Biochemist: The target is a helix-turn-helix transcriptional regulator from Nocardiaceae, with this sequence: MTQDEPKMGHGLGAEMPQSGVRGFSPQALDDAMRRKGAGRDDLADAIGVSRQSVGSWVAGRSVPTPALLVSAARWLDLSPADLAPVPADRLRIADLRVRAGLTQREAAEALDVGSTTITEVERGRRQFKSELGERMAEIYGVDYSIIDAAWKRTVAARQARLDSL

The starting design is a 71-residue minibinder: FEERLEEAKRLVAEFQARLARTPLGSGKRRRMEGYSRILVFSLRKAREEDSEKPLEKVFRFIARYREALAQ

This is the structural model for those sequences.
């Protein structure tokens, strides 16, 4: 496991988005807070962060960590995907599972594969036969063509990662 | 098998009724929709194959729903 993470950013400028959740939407967060009638301090208190952190997320100056995004989504009665919507033409396999409302463990059990298989498929490290792809389509509630396209993006993302090492 | 199949059908029908009453767009609704696809798929397989293994999956996901989602 490599430890060469980018420096964490402070303040206004964009830092490495790889440390934050893929596709985080400040507008989705703001809209969800408004629907709940929650101020920044209400959310901050609920999930254990500063009011300034929440304000920074809403303003688009920073991105919550995955753990904080999950906490915020849960308190708002949303899924993480609702706060980090990925455009349809950018969906990867992991995104399809998340949008289907399933954890990796739940998906593995539903698809009759080991949890390691799901993890490695989502990382682009393991190919799968069309039979598994067809079960994914049914269980995730999408057409098979969407599974195929998402797989290609998953592999491409893996390759891009390898090229940057 | 037949008794367990009838129990599974009843549980899935009950789940579907609760899903219909769950607000669209909520995080709970989205996860229940995922469970619904699993339950329907597994019940169909149990019927088609006269097999208890897919039936056991129905019971396991119902139990998981009750622990995790039915708050």

What does the site look like?

Structural biologist: It is mostly helical. The target offers a nonpolar patch of Leu102, Ala110 and Ile139, along with the acidic residues Asp77, Asp82, Glu106, Glu109, Asp112 and Glu138. The binder meets it with its second and third helices. All the structures and binding changes we discuss are computed predictions, not measurements. Each round compares a mutation with the parent, meaning the best design so far.

Biochemist: If we make R37I in the binder, do we lose affinity?

Structural biologist: Yes, predicted affinity falls sharply. Arg37, in the binder's second helix, hydrogen-bonds to the backbone of target Ile139 and lies against Tyr140 and Gly141. With isoleucine, the binder cannot be placed reliably. A short, branched hydrocarbon has neither arginine's reach nor its hydrogen-bond donors, which may explain the loss.

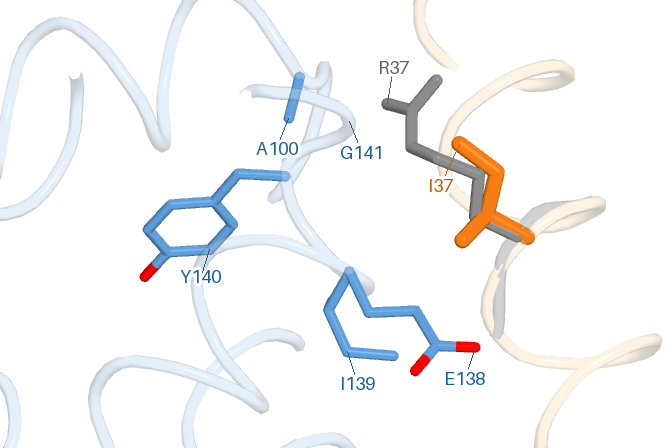
R37I overlaid on the parent's pose near target Ile139, Tyr140 and Gly141, with the old side chain gray, the new one orange and target residues blue. Throughout, dashed lines are the polar contacts of just the one model drawn; the discussion ignores those that don't recur across predictions.

Biochemist: What would you expect from K45M?

Structural biologist: Expect roughly unchanged binding. Position 45 is also in the second helix, but neither lysine nor methionine keeps a contact with the target, so removing the charge seems to matter little here. The parent stays as it is.

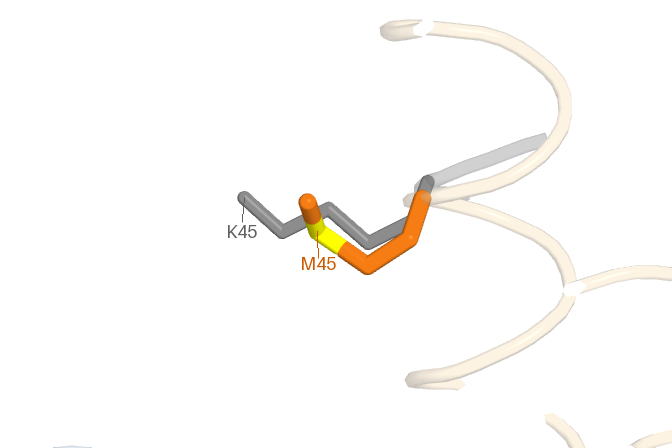
K45M, with no target residue near enough to be drawn.

Biochemist: Tell me whether R37Q affects binding.

Structural biologist: It seems to: modelled binding weakens greatly, and no dependable pose emerges. Glutamine can donate a hydrogen bond, but it is shorter than arginine and neutral. Polarity alone apparently cannot replace arginine's fit along target Ile139 to Gly141.

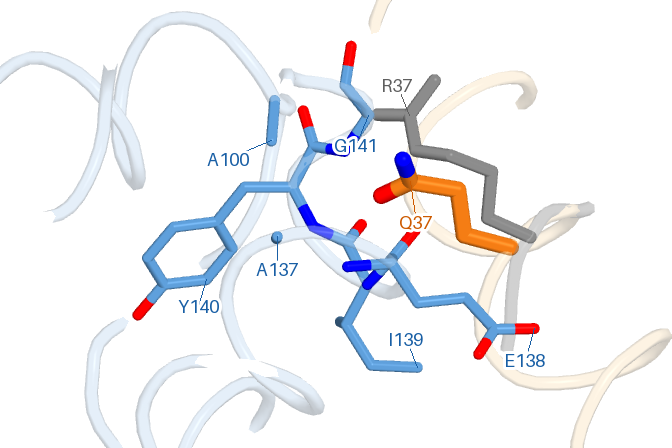
R37Q overlaid on the parent's pose, beside target Ala100 and Ala137 through Gly141.

Biochemist: Does F61Y leave binding intact?

Structural biologist: No, it is predicted to impair binding badly. Phe61, in the binder's third helix, rests against target Glu106 and Glu109, whose side chains have nonpolar stems beneath their charges. Tyrosine adds only a hydroxyl, which might be crowded or costly to bury, but the variant's placement is too uncertain to tell.

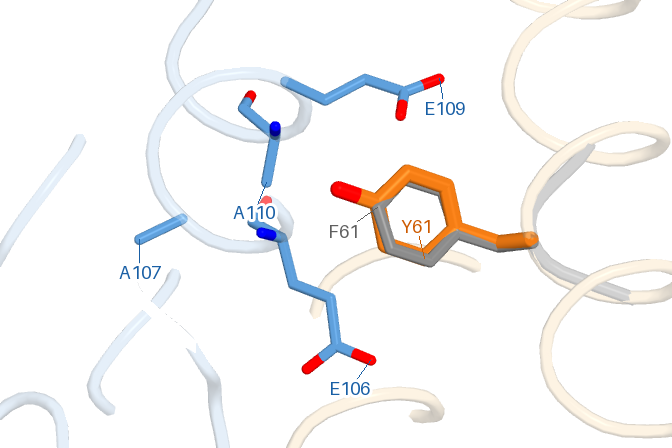
F61Y superimposed on the parent's pose, with target Glu106, Ala107, Glu109 and Ala110.

Biochemist: I'm thinking about F61K. Is it worth it?

Structural biologist: Probably not; binding is predicted to fall. Lysine could in principle pair with either of those target glutamates, yet no well-defined complex results. I infer that a complementary charge doesn't make up for the ring's packing.

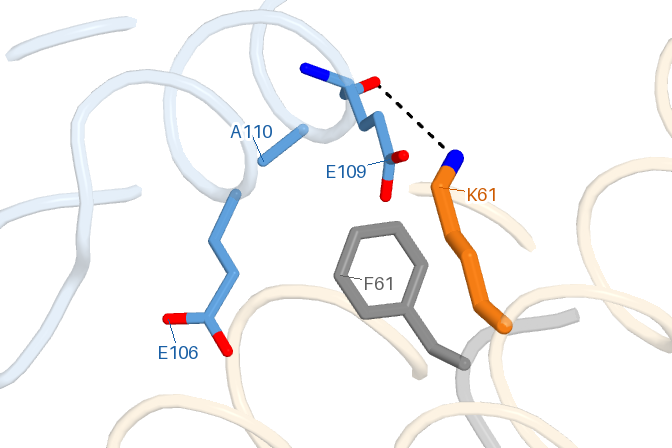
F61K beside target Glu106, Glu109 and Ala110.

Biochemist: With F61M, would you call the result a stronger or weaker binder?

Structural biologist: Much weaker, by the prediction, and again without a reliable pose. Methionine is nonpolar but flexible, and lacks the flat face that phenylalanine sets against the target glutamates. That suggests shape counts as well as hydrophobicity.

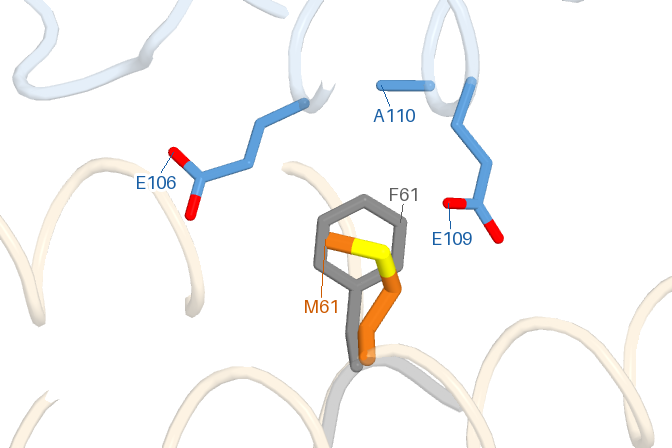
F61M laid over the parent's pose, near target Glu106, Glu109 and Ala110.

Biochemist: Do we lose affinity with R37D?

Structural biologist: Yes, computed affinity drops steeply, and the binder's position becomes uncertain. Aspartate's side chain cannot donate arginine's hydrogen bond to the target Ile139 backbone, and it would bring negative charge near Glu138. Since the neutral replacements also fare badly, losing arginine may be explanation enough.

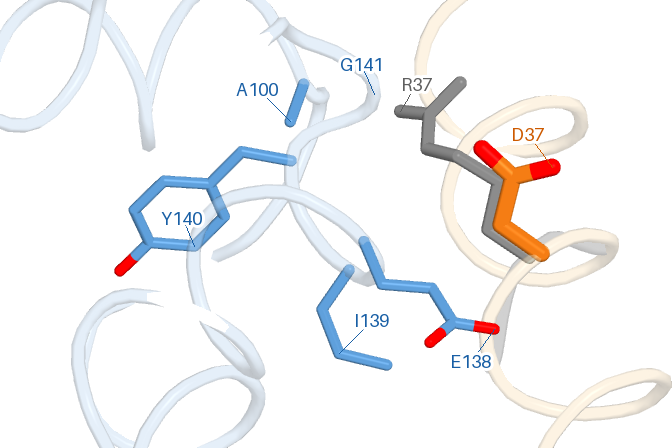
R37D overlaid on the parent's pose, with target Ala100 and Glu138 through Gly141.

Biochemist: What should I expect if R30L is applied?

Structural biologist: Expect about the same binding. Arg30, in the second helix, forms a salt bridge with target Asp82 and both touches and hydrogen-bonds to Ser79. Leucine gives up the polar links but sits against Ser79 and Gly101, so packing may compensate. The starting design remains the parent.

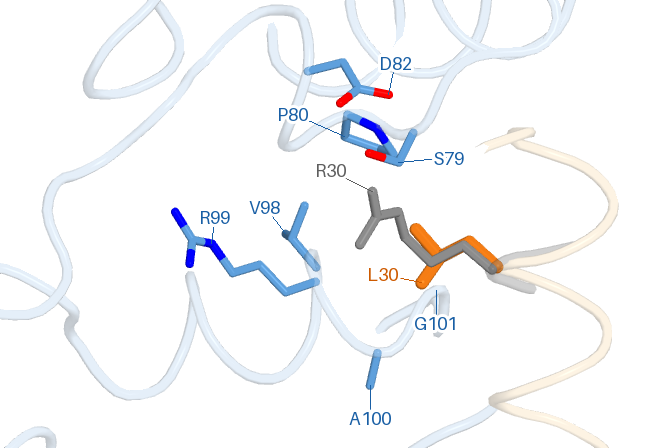
R30L among target Ser79, Asp82, Arg99 and Gly101.

Biochemist: Tell me whether F61I makes a difference.

Structural biologist: It seems to: predicted binding weakens, with no trustworthy placement. Isoleucine branches close to the backbone and probably cannot cover target Glu106 and Glu109 as the ring does.

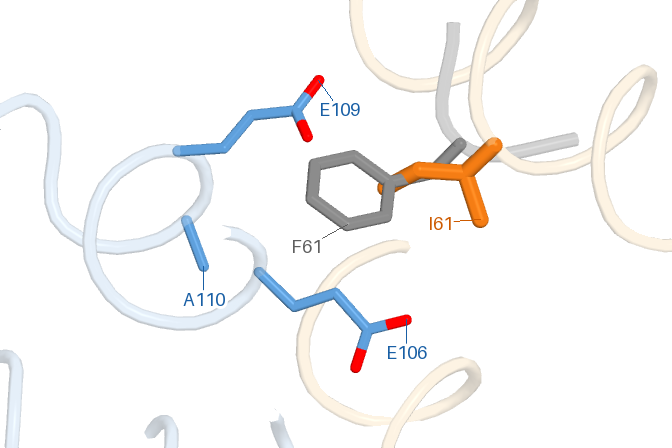
F61I next to target Glu106, Glu109 and Ala110.

Biochemist: Is binding left intact by P54K?

Structural biologist: Yes, and it is predicted to improve. Pro54, in the third helix, has no lasting target contact, whereas lysine forms a salt bridge with target Asp112. That pairing plausibly helps, though replacing proline could also alter the helix. The gain comes despite lost hydrogen bonds from binder Tyr35 to target Glu106 and from binder Lys57 to the target Ala110 backbone. P54K is carried forward.

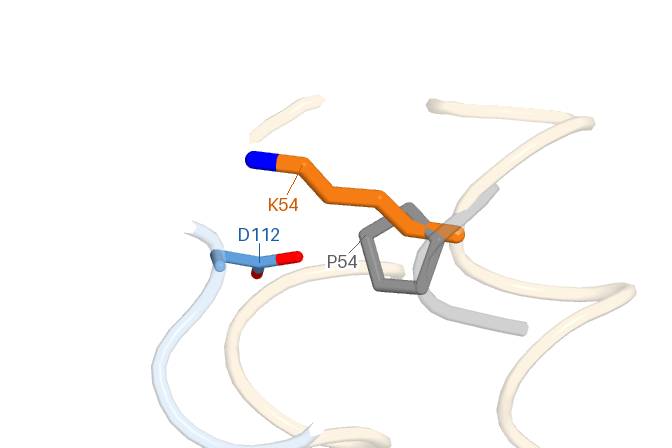
P54K and target Asp112, with the previous binder laid onto the new pose.

Biochemist: Would K57Y be worthwhile on this new parent?

Structural biologist: Probably not; a large fall in binding is predicted. Here Lys57, in the third helix, pairs with target Asp112 and hydrogen-bonds to the backbone of Glu109. The tyrosine variant has no convincing pose. A bulky neutral ring cannot supply that salt bridge and likely suits this acidic patch poorly.

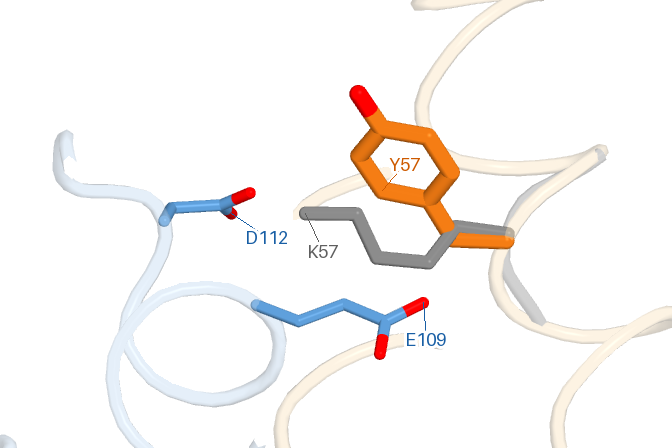
K57Y superimposed on the parent's pose, near target Glu109 and Asp112.

Biochemist: Would K54H give a stronger or weaker binder?

Structural biologist: Far weaker, as modelled. Histidine only grazes target Asp112, where lysine makes a salt bridge; being shorter and mostly uncharged, it is presumably a poorer partner. Binder Lys53 picks up a salt bridge to Asp112, and binder Arg31 and Tyr35 gain polar links to target Glu106, so the contacts don't fully explain a drop this large.

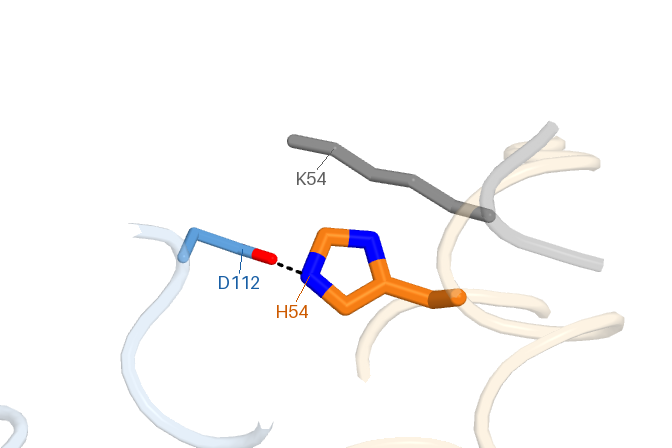
K54H beside target Asp112.

Biochemist: If we make G27W, do we lose affinity?

Structural biologist: Yes, a great deal in the prediction. Gly27, near the start of the second helix, lightly touches target Asp77. Tryptophan lies against Leu78, Ser79 and Pro80, and the binder shifts. Although its Tyr35 gains contact with target Glu106, its Lys54 and Arg60 lose their salt bridges to Asp112 and Glu109, and its Arg64 approaches the like-charged target Arg105. The added bulk seems to push the rest of the interface out of register.

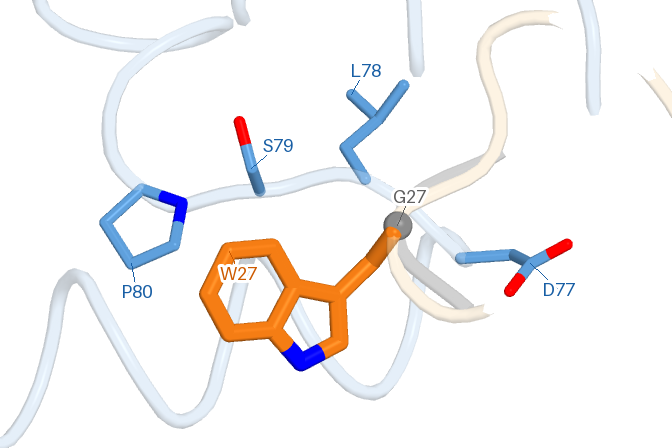
G27W with target Asp77 through Pro80, the previous binder laid onto the new pose.

Biochemist: What would you expect of D50G?

Structural biologist: Expect stronger binding, probably. Position 50 lies in a binder loop, and neither residue holds a target contact. Elsewhere, binder Ser26 gains a hydrogen bond to target Asp82, and binder Arg30 gains packing and a backbone hydrogen bond with target Arg99. Meanwhile binder Arg31 and Ile38 stop packing against target Arg74 and Ile139, respectively, and Lys54 loses its salt bridge. Glycine may let the helices settle differently, or shedding a negative charge may help against an acidic site. D50G joins P54K in the parent.

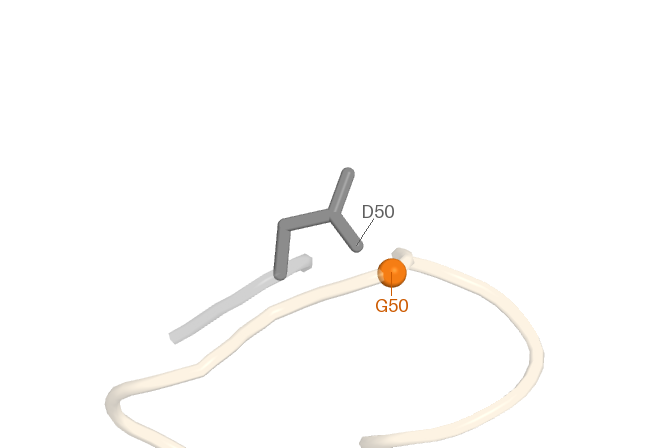
D50G, with no target residue close enough to show.

Biochemist: Tell me whether V12I affects binding.

Structural biologist: It seems to: computed binding improves. Neither valine nor isoleucine at this first-helix position makes a steady target contact, so the contacts offer no explanation. The extra carbon might improve packing within the binder, but that is a guess. The parent is now V12I/D50G/P54K.

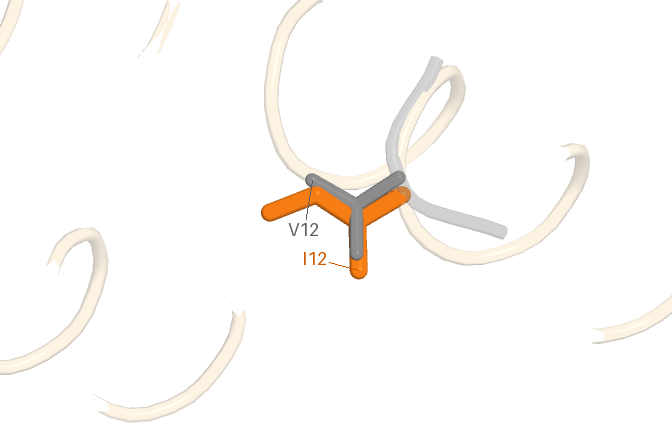
V12I, with no target residue within drawing range.

Biochemist: On this parent, does K45M leave binding intact?

Structural biologist: No, this time it impairs predicted binding. Lys45 still has no stable partner, while methionine just brushes target Asp112 and Arg135, and binder Ile38 regains its packing with target Ile139. None of that clearly accounts for the decline. A mutation that looks neutral in one background need not be neutral in another.

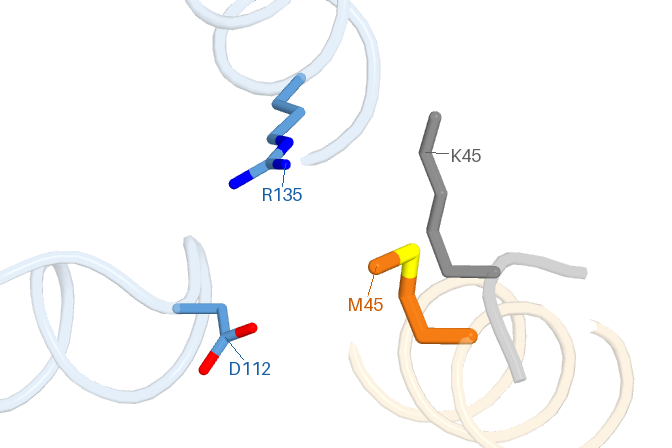
K45M near target Asp112 and Arg135.

Biochemist: How about R30Q? Is it worth making?

Structural biologist: Probably not; binding is predicted to fall a long way. Arg30 now nestles against target Ser79, Arg99 and Gly101, bonds to the Arg99 backbone and pairs with Asp82. Glutamine keeps the Arg99 and Gly101 contacts but loses Ser79 and the salt bridge. Since leucine is tolerated in the starting design without that bridge, charge may not be the whole story. Packing against Ser79 could matter, or this parent may lean harder on arginine.

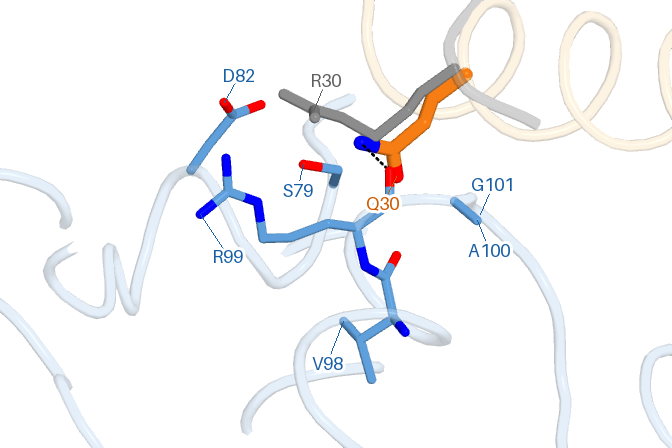
R30Q among target Ser79, Asp82, Arg99 and Gly101.

Biochemist: If F61I is made in this background, is the binder stronger or weaker?

Structural biologist: Much weaker, the prediction says. Phe61 here contacts target Glu109 and Ala110, while isoleucine scarcely reaches Glu109. Binder Arg30 and Arg37 also lose hydrogen bonds to the target backbone at Arg99 and Ala100, and binder Arg31 leaves Gly101, though Ile38 regains target Ile139. The ring may help seat the second helix as well as its own.

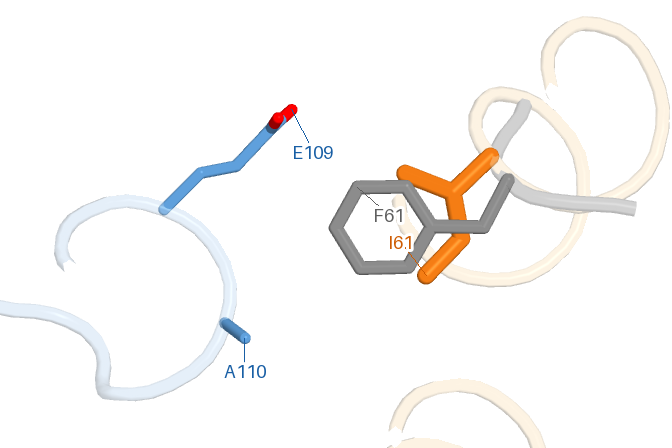
F61I beside target Glu109 and Ala110.

Biochemist: Does G25R cost us affinity?

Structural biologist: Yes, modelled affinity falls heavily. Gly25, in the loop before the second helix, only skims target Asp77. Arginine rests against that aspartate without forming a salt bridge. Binder Ser26 and Arg37 lose hydrogen bonds to target Asp82 and Ala100, and binder Arg31 comes off Gly101. Glycine's small size or backbone freedom may be what lets this turn fit.

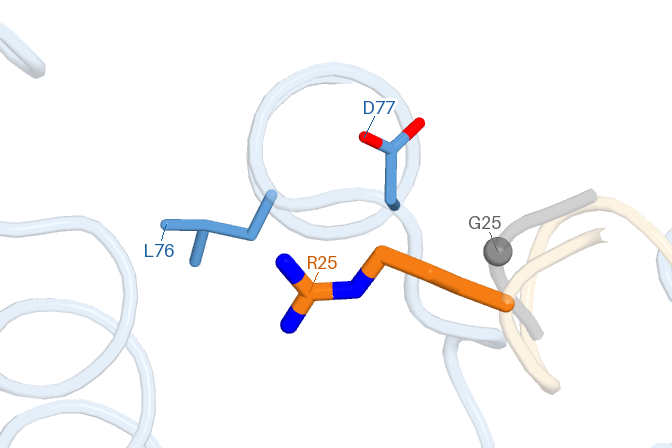
G25R next to target Leu76 and Asp77.

Biochemist: Which design ranks highest overall?

Structural biologist: V12I/D50G/P54K, which has a confidently modelled interface and is predicted to bind far better than the start. Its sequence is: FEERLEEAKRLIAEFQARLARTPLGSGKRRRMEGYSRILVFSLRKAREEGSEKKLEKVFRFIARYREALAQ

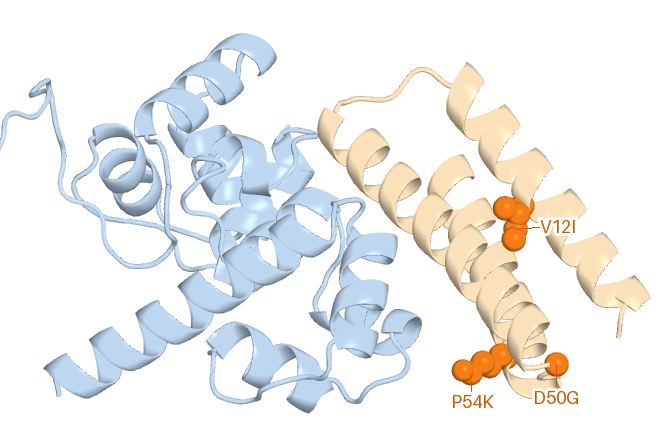
The whole final complex, with the target pale blue, the binder pale orange and the V12I/D50G/P54K side chains as orange spheres.

Biochemist: So what does this target want from a binder?

Structural biologist: The predictions favor nonpolar packing bordered by long, positive side chains. The clearest preferences are binder Arg37, reaching the target backbone at Ala100 and Ile139, and Phe61, lying on Glu109 and Ala110; every replacement tried at either position ranks lower. They also favor Lys57 opposite target Asp112 and Arg30 opposite Asp82, although leucine serves at position 30 in the starting design.

Binder Tyr35, Ile38 and Phe41 cover the nonpolar patch, while Arg44 and Arg64 pair with target Glu138 and Glu109, but no round varies those. Ile12, Gly50 and Lys54 are favored without holding a steady contact in the final complex, so supporting positions deserve attention too.

The predictions argue against bulky side chains at Gly25 and Gly27, shorter ones at Arg37, any of these substitutes for the Phe61 ring, and exchanging the binder's lysines at 45, 54 and 57 for the neutral residues tried.